# Edit by edit: a minibinder for FabZ

The target is FabZ, the 3-hydroxyacyl-[acyl-carrier-protein] dehydratase from Idiomarina loihiensis.

Target sequence: MKITESGFDIQGVLDLLPHRYPFLLIDRVIETNSKDSLHAIKNVTFNEPMFNGHFPAKPIFPGVLLLEAIAQACGLLGFKITESKKNANDLYLFAGIDNARFKRQVIPGDTVDFFVTFEKERRGIWKFTGRAEVDGDVACTAEIICARREV

Starting minibinder: GDEYEVKVFKTKDGIEVRYVKRTSEDGKALAVSILAMKGNKTVLFDAHIDEEIAYATRIVFKDGKIVKVYSTDDKDDVKKLIKDELNEYGLQ

Every structure here was computed, as was every verdict on whether an edit helped, hurt or preserved binding; nothing was measured.

## The binder's sheet and target V64

Round 1 tried V8->T + R18->K + S33->N + I59->L. V8 had rested on target F94, G96 and I97, R18 had formed a salt bridge with target E68, S33 had hydrogen-bonded to the backbone of target V64, and I59 had met target P49 and M50. Versus the parent, the variant was probably a far weaker binder. It could not be placed reliably on the target, leaving the culprit unknown.

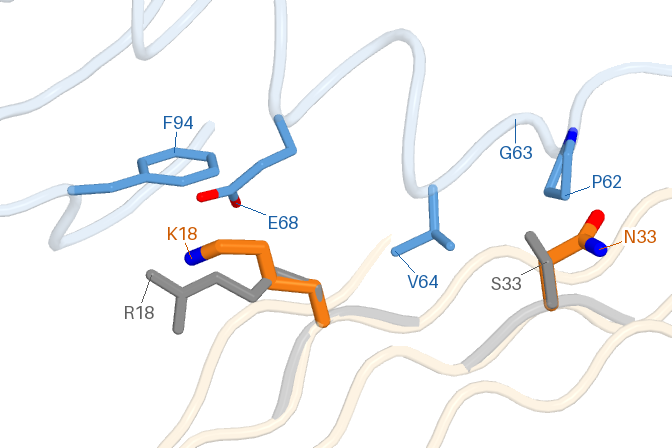
R18->K and S33->N overlaid on the parent's pose near target V64, E68 and F94, with old side chains gray, new ones orange and target residues blue. These views use one predicted model apiece and draw its polar contacts as dashes; the discussion ignores those that don't recur across predictions.

Round 2 made S33->D + I53->Y + T57->W + F61->M. Besides S33's hydrogen bond, this involved I53 against target A57 and K58, T57 grazing target M50 and H54, and F61 on target P22, F23 and P49. Predicted affinity fell steeply, and no dependable complex emerged. Burying aspartate's charge beside the target backbone may have contributed.

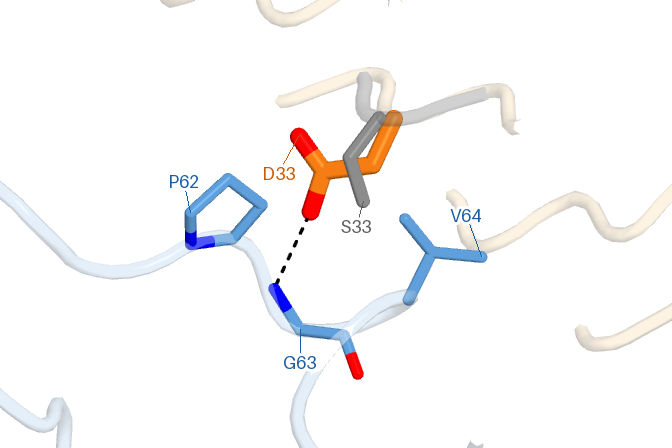
S33->D beside target P62, G63 and V64.

Round 3 tested F61->H alone, replacing the ring that lay against target P22, F23 and P49. The mutant was expected to bind less avidly than the parent. Histidine kept target P22 and F23 but lost P49. Elsewhere, binder Y55 lost its hydrogen bond to target K58, while binder D73 reached target P56. This nonpolar patch probably prefers phenylalanine to a smaller, more polar ring.

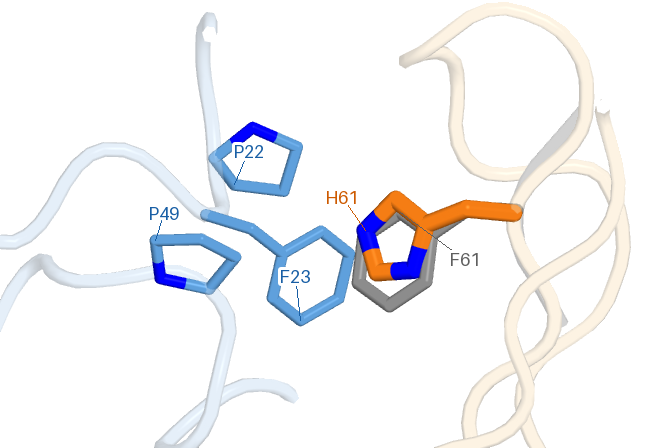
F61->H with target P22, F23 and P49.

## The surface around target F23

Round 4 combined Y4->F + L35->E + I66->L. Y4 had leaned on target F102, L35 had sat among target F23, V64 and E68, and I66 had brushed target N52. The variant was probably much weaker than the parent, and its position was uncertain. Glutamate at 35 is a plausible suspect, since it would bring negative charge close to target E68.

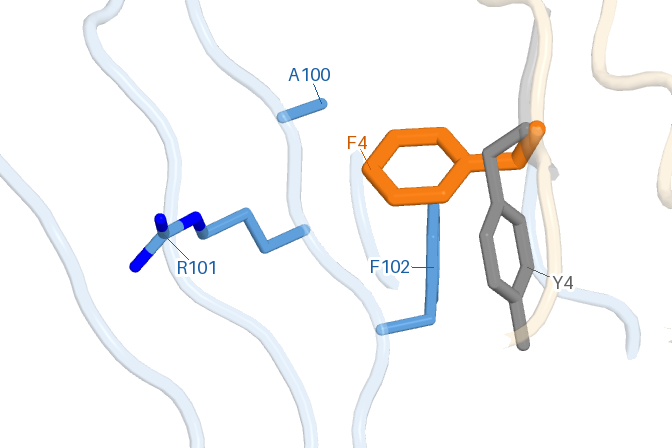
Y4->F superimposed on the parent's pose, with target A100, R101 and F102.

Round 5 brought Y4->L + I34->V + L35->H + I59->V. Y4, L35 and I59 had covered target F102, F23 and M50 respectively, while I34 only skimmed target V64. Computed affinity dropped sharply, with no trustworthy placement. Polarity at 35 or a shorter side chain at 59 could have spoiled the nonpolar fit.

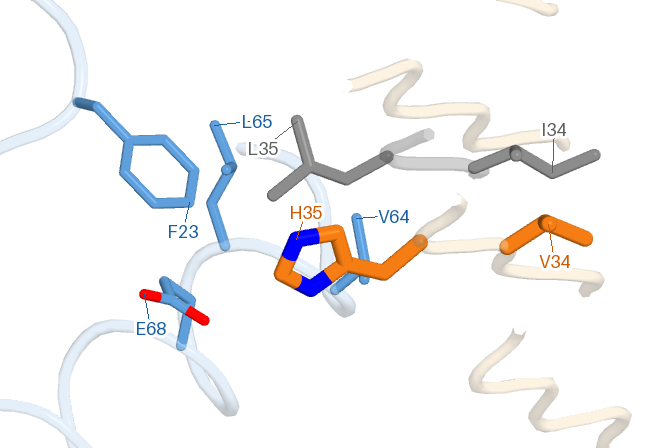
L35->H and I34->V near target F23, V64, L65 and E68.

Round 6 tried V8->A + L35->I + I59->V + G64->P. The first three positions had met the target around G96, F23 and M50, and binder G64 had lightly touched target Y21 and P22. The mutant was predicted to bind far less avidly, and its binding mode was unresolved. Trimmed side chains may have left gaps, and proline may have strained the binder's loop.

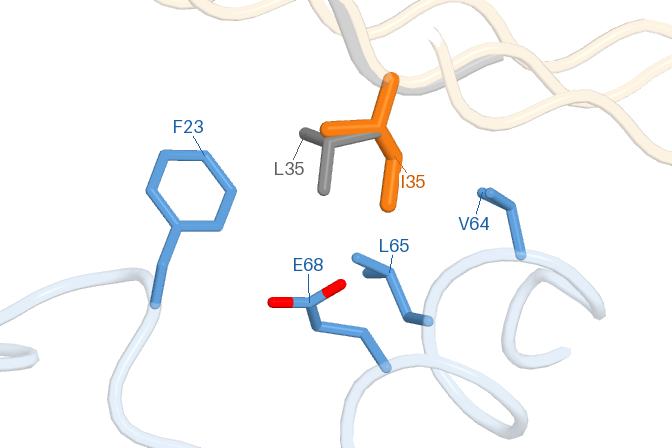
L35->I laid onto the parent's pose, with target F23, V64, L65 and E68.

Round 7 made D46->E + F61->R + V69->A. D46 had touched target P62, F61 had covered target P22, F23 and P49, and V69 had grazed target N52. This was probably a much weaker binder, lacking a convincing pose. Arginine's charge would seem a poor match for the patch where histidine had already struggled.

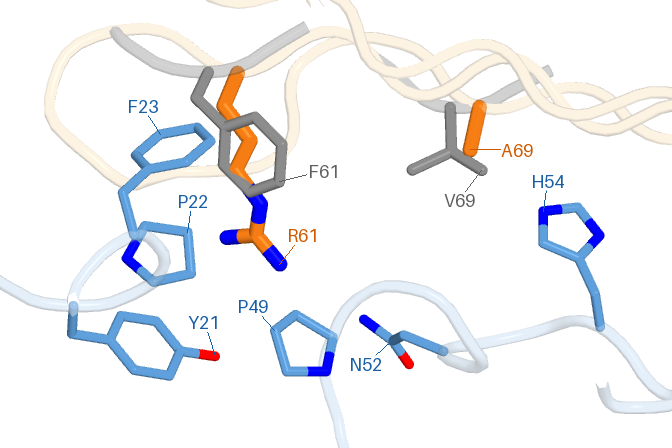
F61->R and V69->A with target Y21, P22, F23, P49, N52 and H54.

Round 8 introduced V8->H + S33->Y + T57->V. V8 had faced the target strand around G96, S33 had bonded to target V64, and T57 had skimmed target M50 and H54. Predicted affinity plunged, and the model could not settle on a complex. Rings at 8 and 33 may have crowded the target backbone.

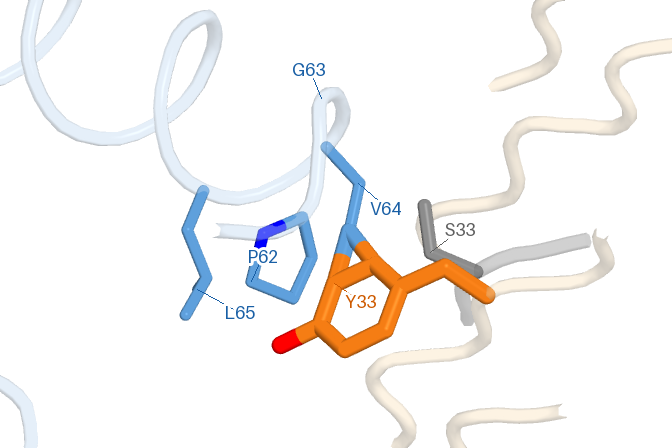
S33->Y next to target P62, G63, V64 and L65.

Round 9 tested L35->F + Y55->Q + F61->L. L35 and F61 had shared target F23, and Y55 had hydrogen-bonded to the backbone of target K58. The mutant was expected to bind far less avidly than the parent.

F35 touched target F23, V64 and L65, Q55 moved to target F55, and L61 kept only target P49. Binder D46 gained a hydrogen bond to target H54, but binder S33 lost its bond to target V64. Resizing both side chains around target F23 may have shifted the sheet.

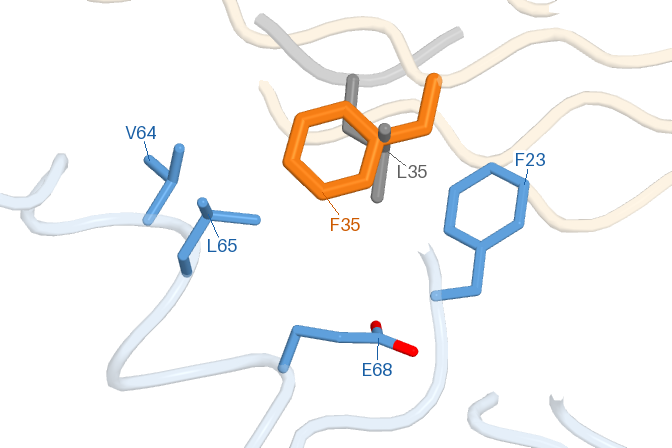
L35->F among target F23, V64, L65 and E68.

## Strands 1 and 2, from target F102 to E68

Round 10 made the single edit Y4->V, where tyrosine had rested on target F102. Versus the parent, this was probably the stronger binder, and it became the new parent.

Valine touched both A100 and F102 of the target, and binder R22 now reached F102 too. Binder V6, V8 and R18 lost contact with target A100, I97 and V64 respectively. A compact, branched residue suits a strand, and it may have let the neighboring strand approach the target's ring.

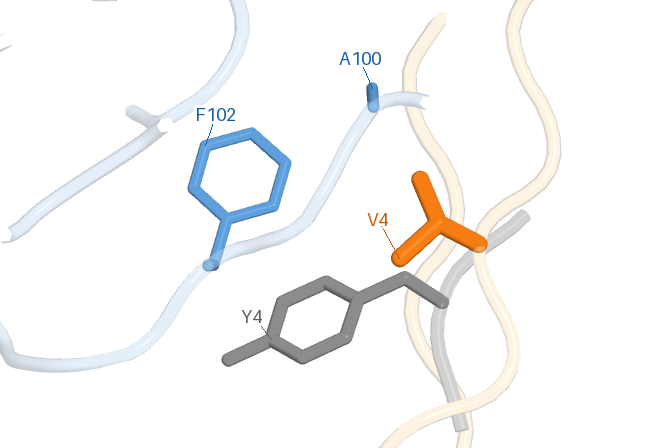
Y4->V with target A100 and F102.

Round 11 tried R18->I + R22->S + I34->Y + L35->I. R18 had paired with target E68, R22 had touched target F102, I34 had grazed target V64, and L35 had met target F23, V64 and L65. Computed affinity fell a long way.

I18 lay against target V64, E68 and F94 but could not form a salt bridge. S22 lost the target, Y34 still only grazed it, and I35 retained just target F23. Binder S33's hydrogen bond also vanished. These losses probably outweighed binder T57's new contacts with target G53, H54 and F55.

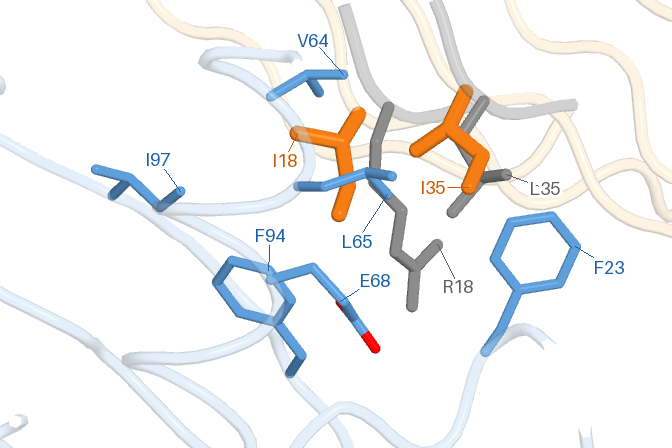
R18->I and L35->I with target F23, V64, L65, E68, F94 and I97.

## Position 33 and the target backbone

Round 12 tested S33->Q alone, replacing the serine bonded to target V64. The mutant was predicted to bind far less avidly, and no reliable pose was found. The longer side chain may not have fitted with the rest of this parent unchanged.

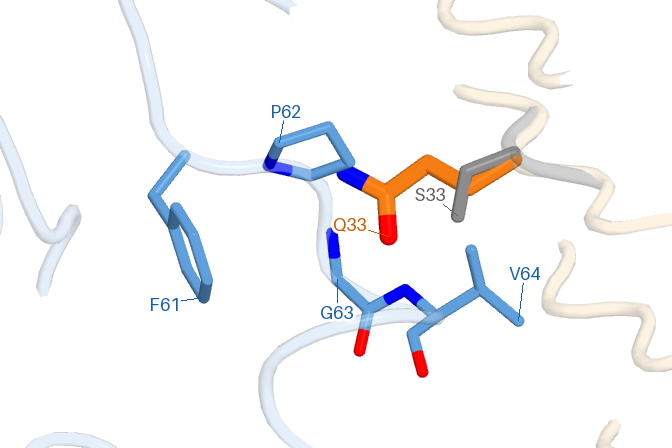
S33->Q overlaid on the parent's pose, with target F61, P62, G63 and V64.

Round 13 made G1->D + V6->A + S33->Q. G1 had made no lasting contact, V6 had touched target I97, and S33 had its bond to target V64. The variant was probably stronger than the parent, and all three edits were carried forward.

D1 formed a salt bridge with target R101, and A6 kept target I97. Q33 nestled against target P62 and V64 and hydrogen-bonded to the backbone of target G63 and V64. Since glutamine alone had fared badly, one or both companion edits evidently mattered. Perhaps alanine let the sheet settle in a way that accommodated it.

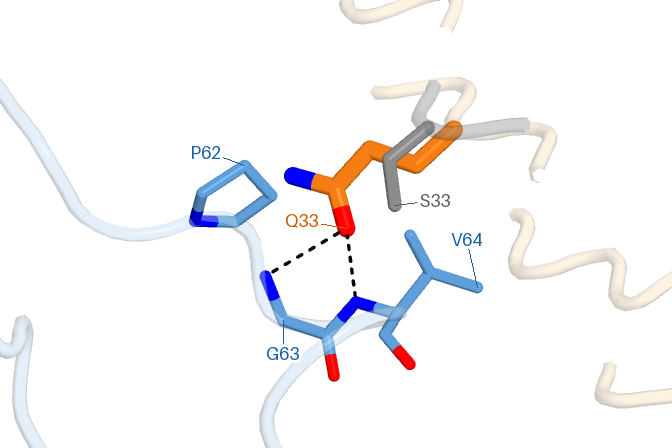
S33->Q against target P62, G63 and V64.

Round 14 tried D1->H + Y19->F + Q33->N. D1 had paired with target R101, Y19 had brushed target V64, and Q33 had bonded to target G63 and V64. Predicted affinity held about steady, so the parent stayed.

H1 lost the salt bridge, F19 remained peripheral, and N33 reproduced glutamine's hydrogen bonds. Either amide apparently served in this setting, and the bridge looked dispensable.

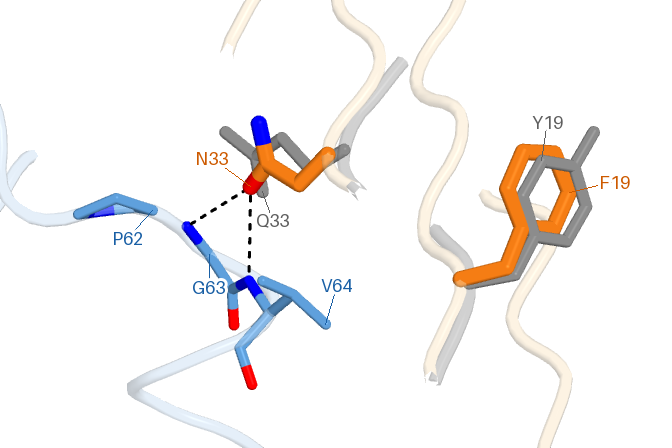
Q33->N and Y19->F near target P62, G63 and V64.

## Across the sheet, from target F94 to F102

Round 15 combined V8->K + Q33->F + T42->W + L44->Y. V8 had lain along target F94 to I97, Q33 had bonded to the target backbone, T42 had touched target F23, and L44 had met target M50 and L65. The mutant was expected to bind much less avidly and could not be positioned with confidence. So much added bulk probably obstructed the interface, and phenylalanine could not replace the amide's hydrogen bonds.

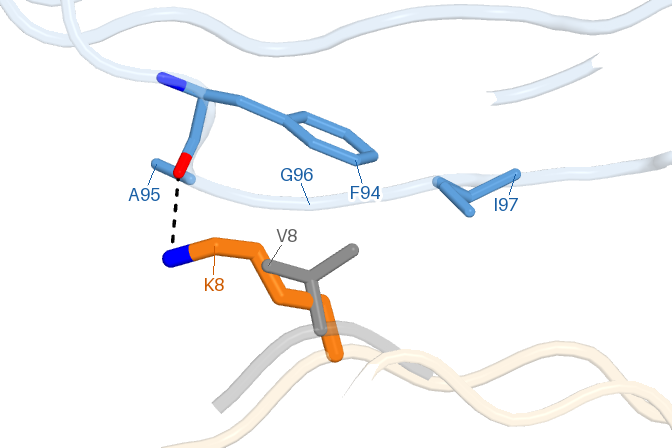
V8->K beside target F94, A95, G96 and I97.

Round 16 made V4->I + V8->N + D73->G. V4 had touched target A100 and F102, V8 had covered target F94 to I97, and D73 had skimmed target F55. This was probably a far weaker binder, with an uncertain placement. Asparagine, polar and poorly suited to strands, is a plausible but unproven cause.

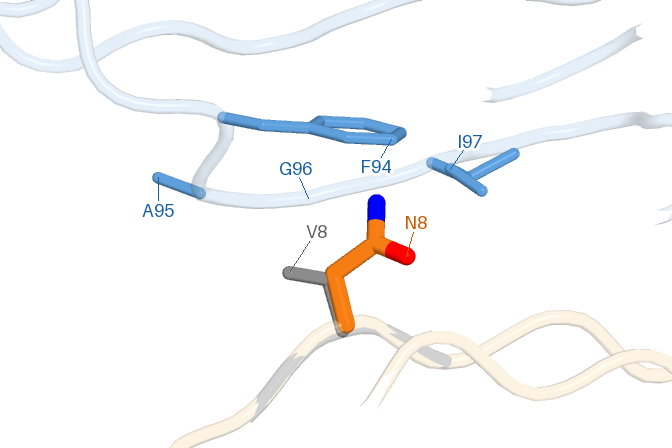
V8->N superimposed on the parent's pose, with target F94, A95, G96 and I97.

Round 17 introduced V4->S + Q33->M + T42->V + A56->I. V4 had met target A100 and F102, Q33 had bonded to target G63 and V64, T42 had touched target F23, and A56 had no stable contact. Modelled affinity fell heavily.

S4 hydrogen-bonded to the backbone of target A100 but left target F102. M33 touched target G63, V64 and F102 without hydrogen bonding, V42 kept target F23, and I56 stayed clear. Binder V20 lost target V64 and F102. Swapping polar and nonpolar character at 4 and 33 probably suited neither site.

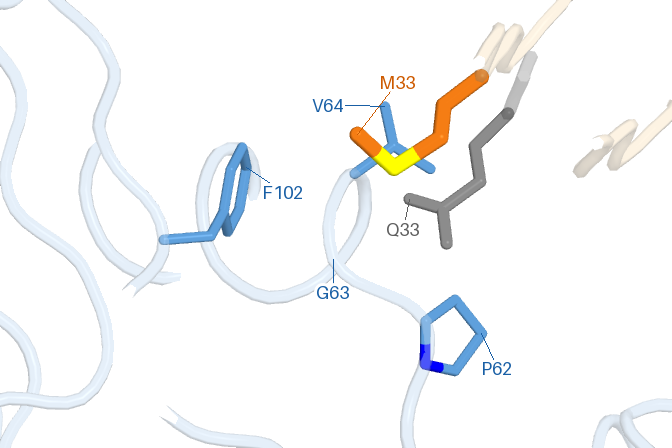
Q33->M with target P62, G63, V64 and F102.

Round 18 tried R22->I + I53->E + Y70->E + Q92->L. Of these residues, only R22 had steady contact in the parent, with target F102. The mutant was predicted to bind more avidly, and all four edits were kept.

I22 still touched target F102, the other three stayed off the target, and binder Y55 lost contact with target F55. Isoleucine may suit the ring better, but the contacts do not explain the gain.

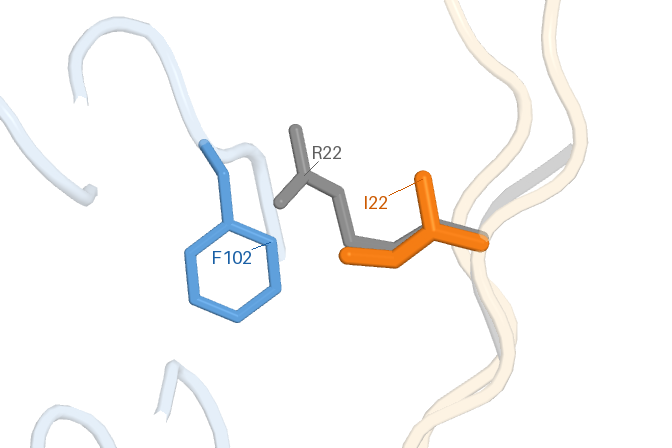
R22->I beside target F102.

## What FabZ wants from a binder

The round 18 design was the best overall, with a confidently modelled interface and far stronger predicted binding than the start. It carried G1->D + Y4->V + V6->A + R22->I + S33->Q + I53->E + Y70->E + Q92->L.

Final sequence: DDEVEAKVFKTKDGIEVRYVKITSEDGKALAVQILAMKGNKTVLFDAHIDEEEAYATRIVFKDGKIVKVESTDDKDDVKKLIKDELNEYGLL

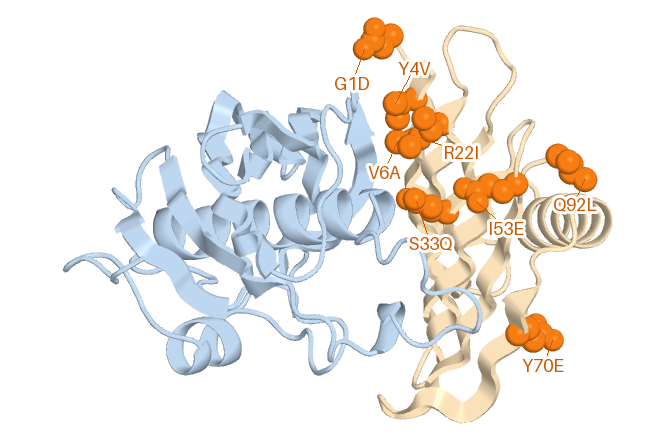
The final complex, with the target pale blue, the binder pale orange and side chains that differ from the start as orange spheres.

The predictions favor a largely nonpolar sheet with compact side chains along one edge: binder V4, V20 and I22 around target F102, and binder A6 and V8 along target F94 to I97. Toward the other side, they favor binder L35 and F61 on target F23, with binder L44 and I59 on target M50. Single edits support valine over tyrosine at 4 and phenylalanine over histidine at 61; the other preferences are less certain.

The favored polar anchors are binder R18, paired with target E68, and an amide at binder position 33, bonded to the backbone of target G63 and V64. That amide succeeded only in designs that also carried A6 and an edit at position 1.

The predictions argue against polar or charged residues at binder positions 35 and 61, aromatic bulk at 33, and changes to V8, although most of that evidence came from combined edits.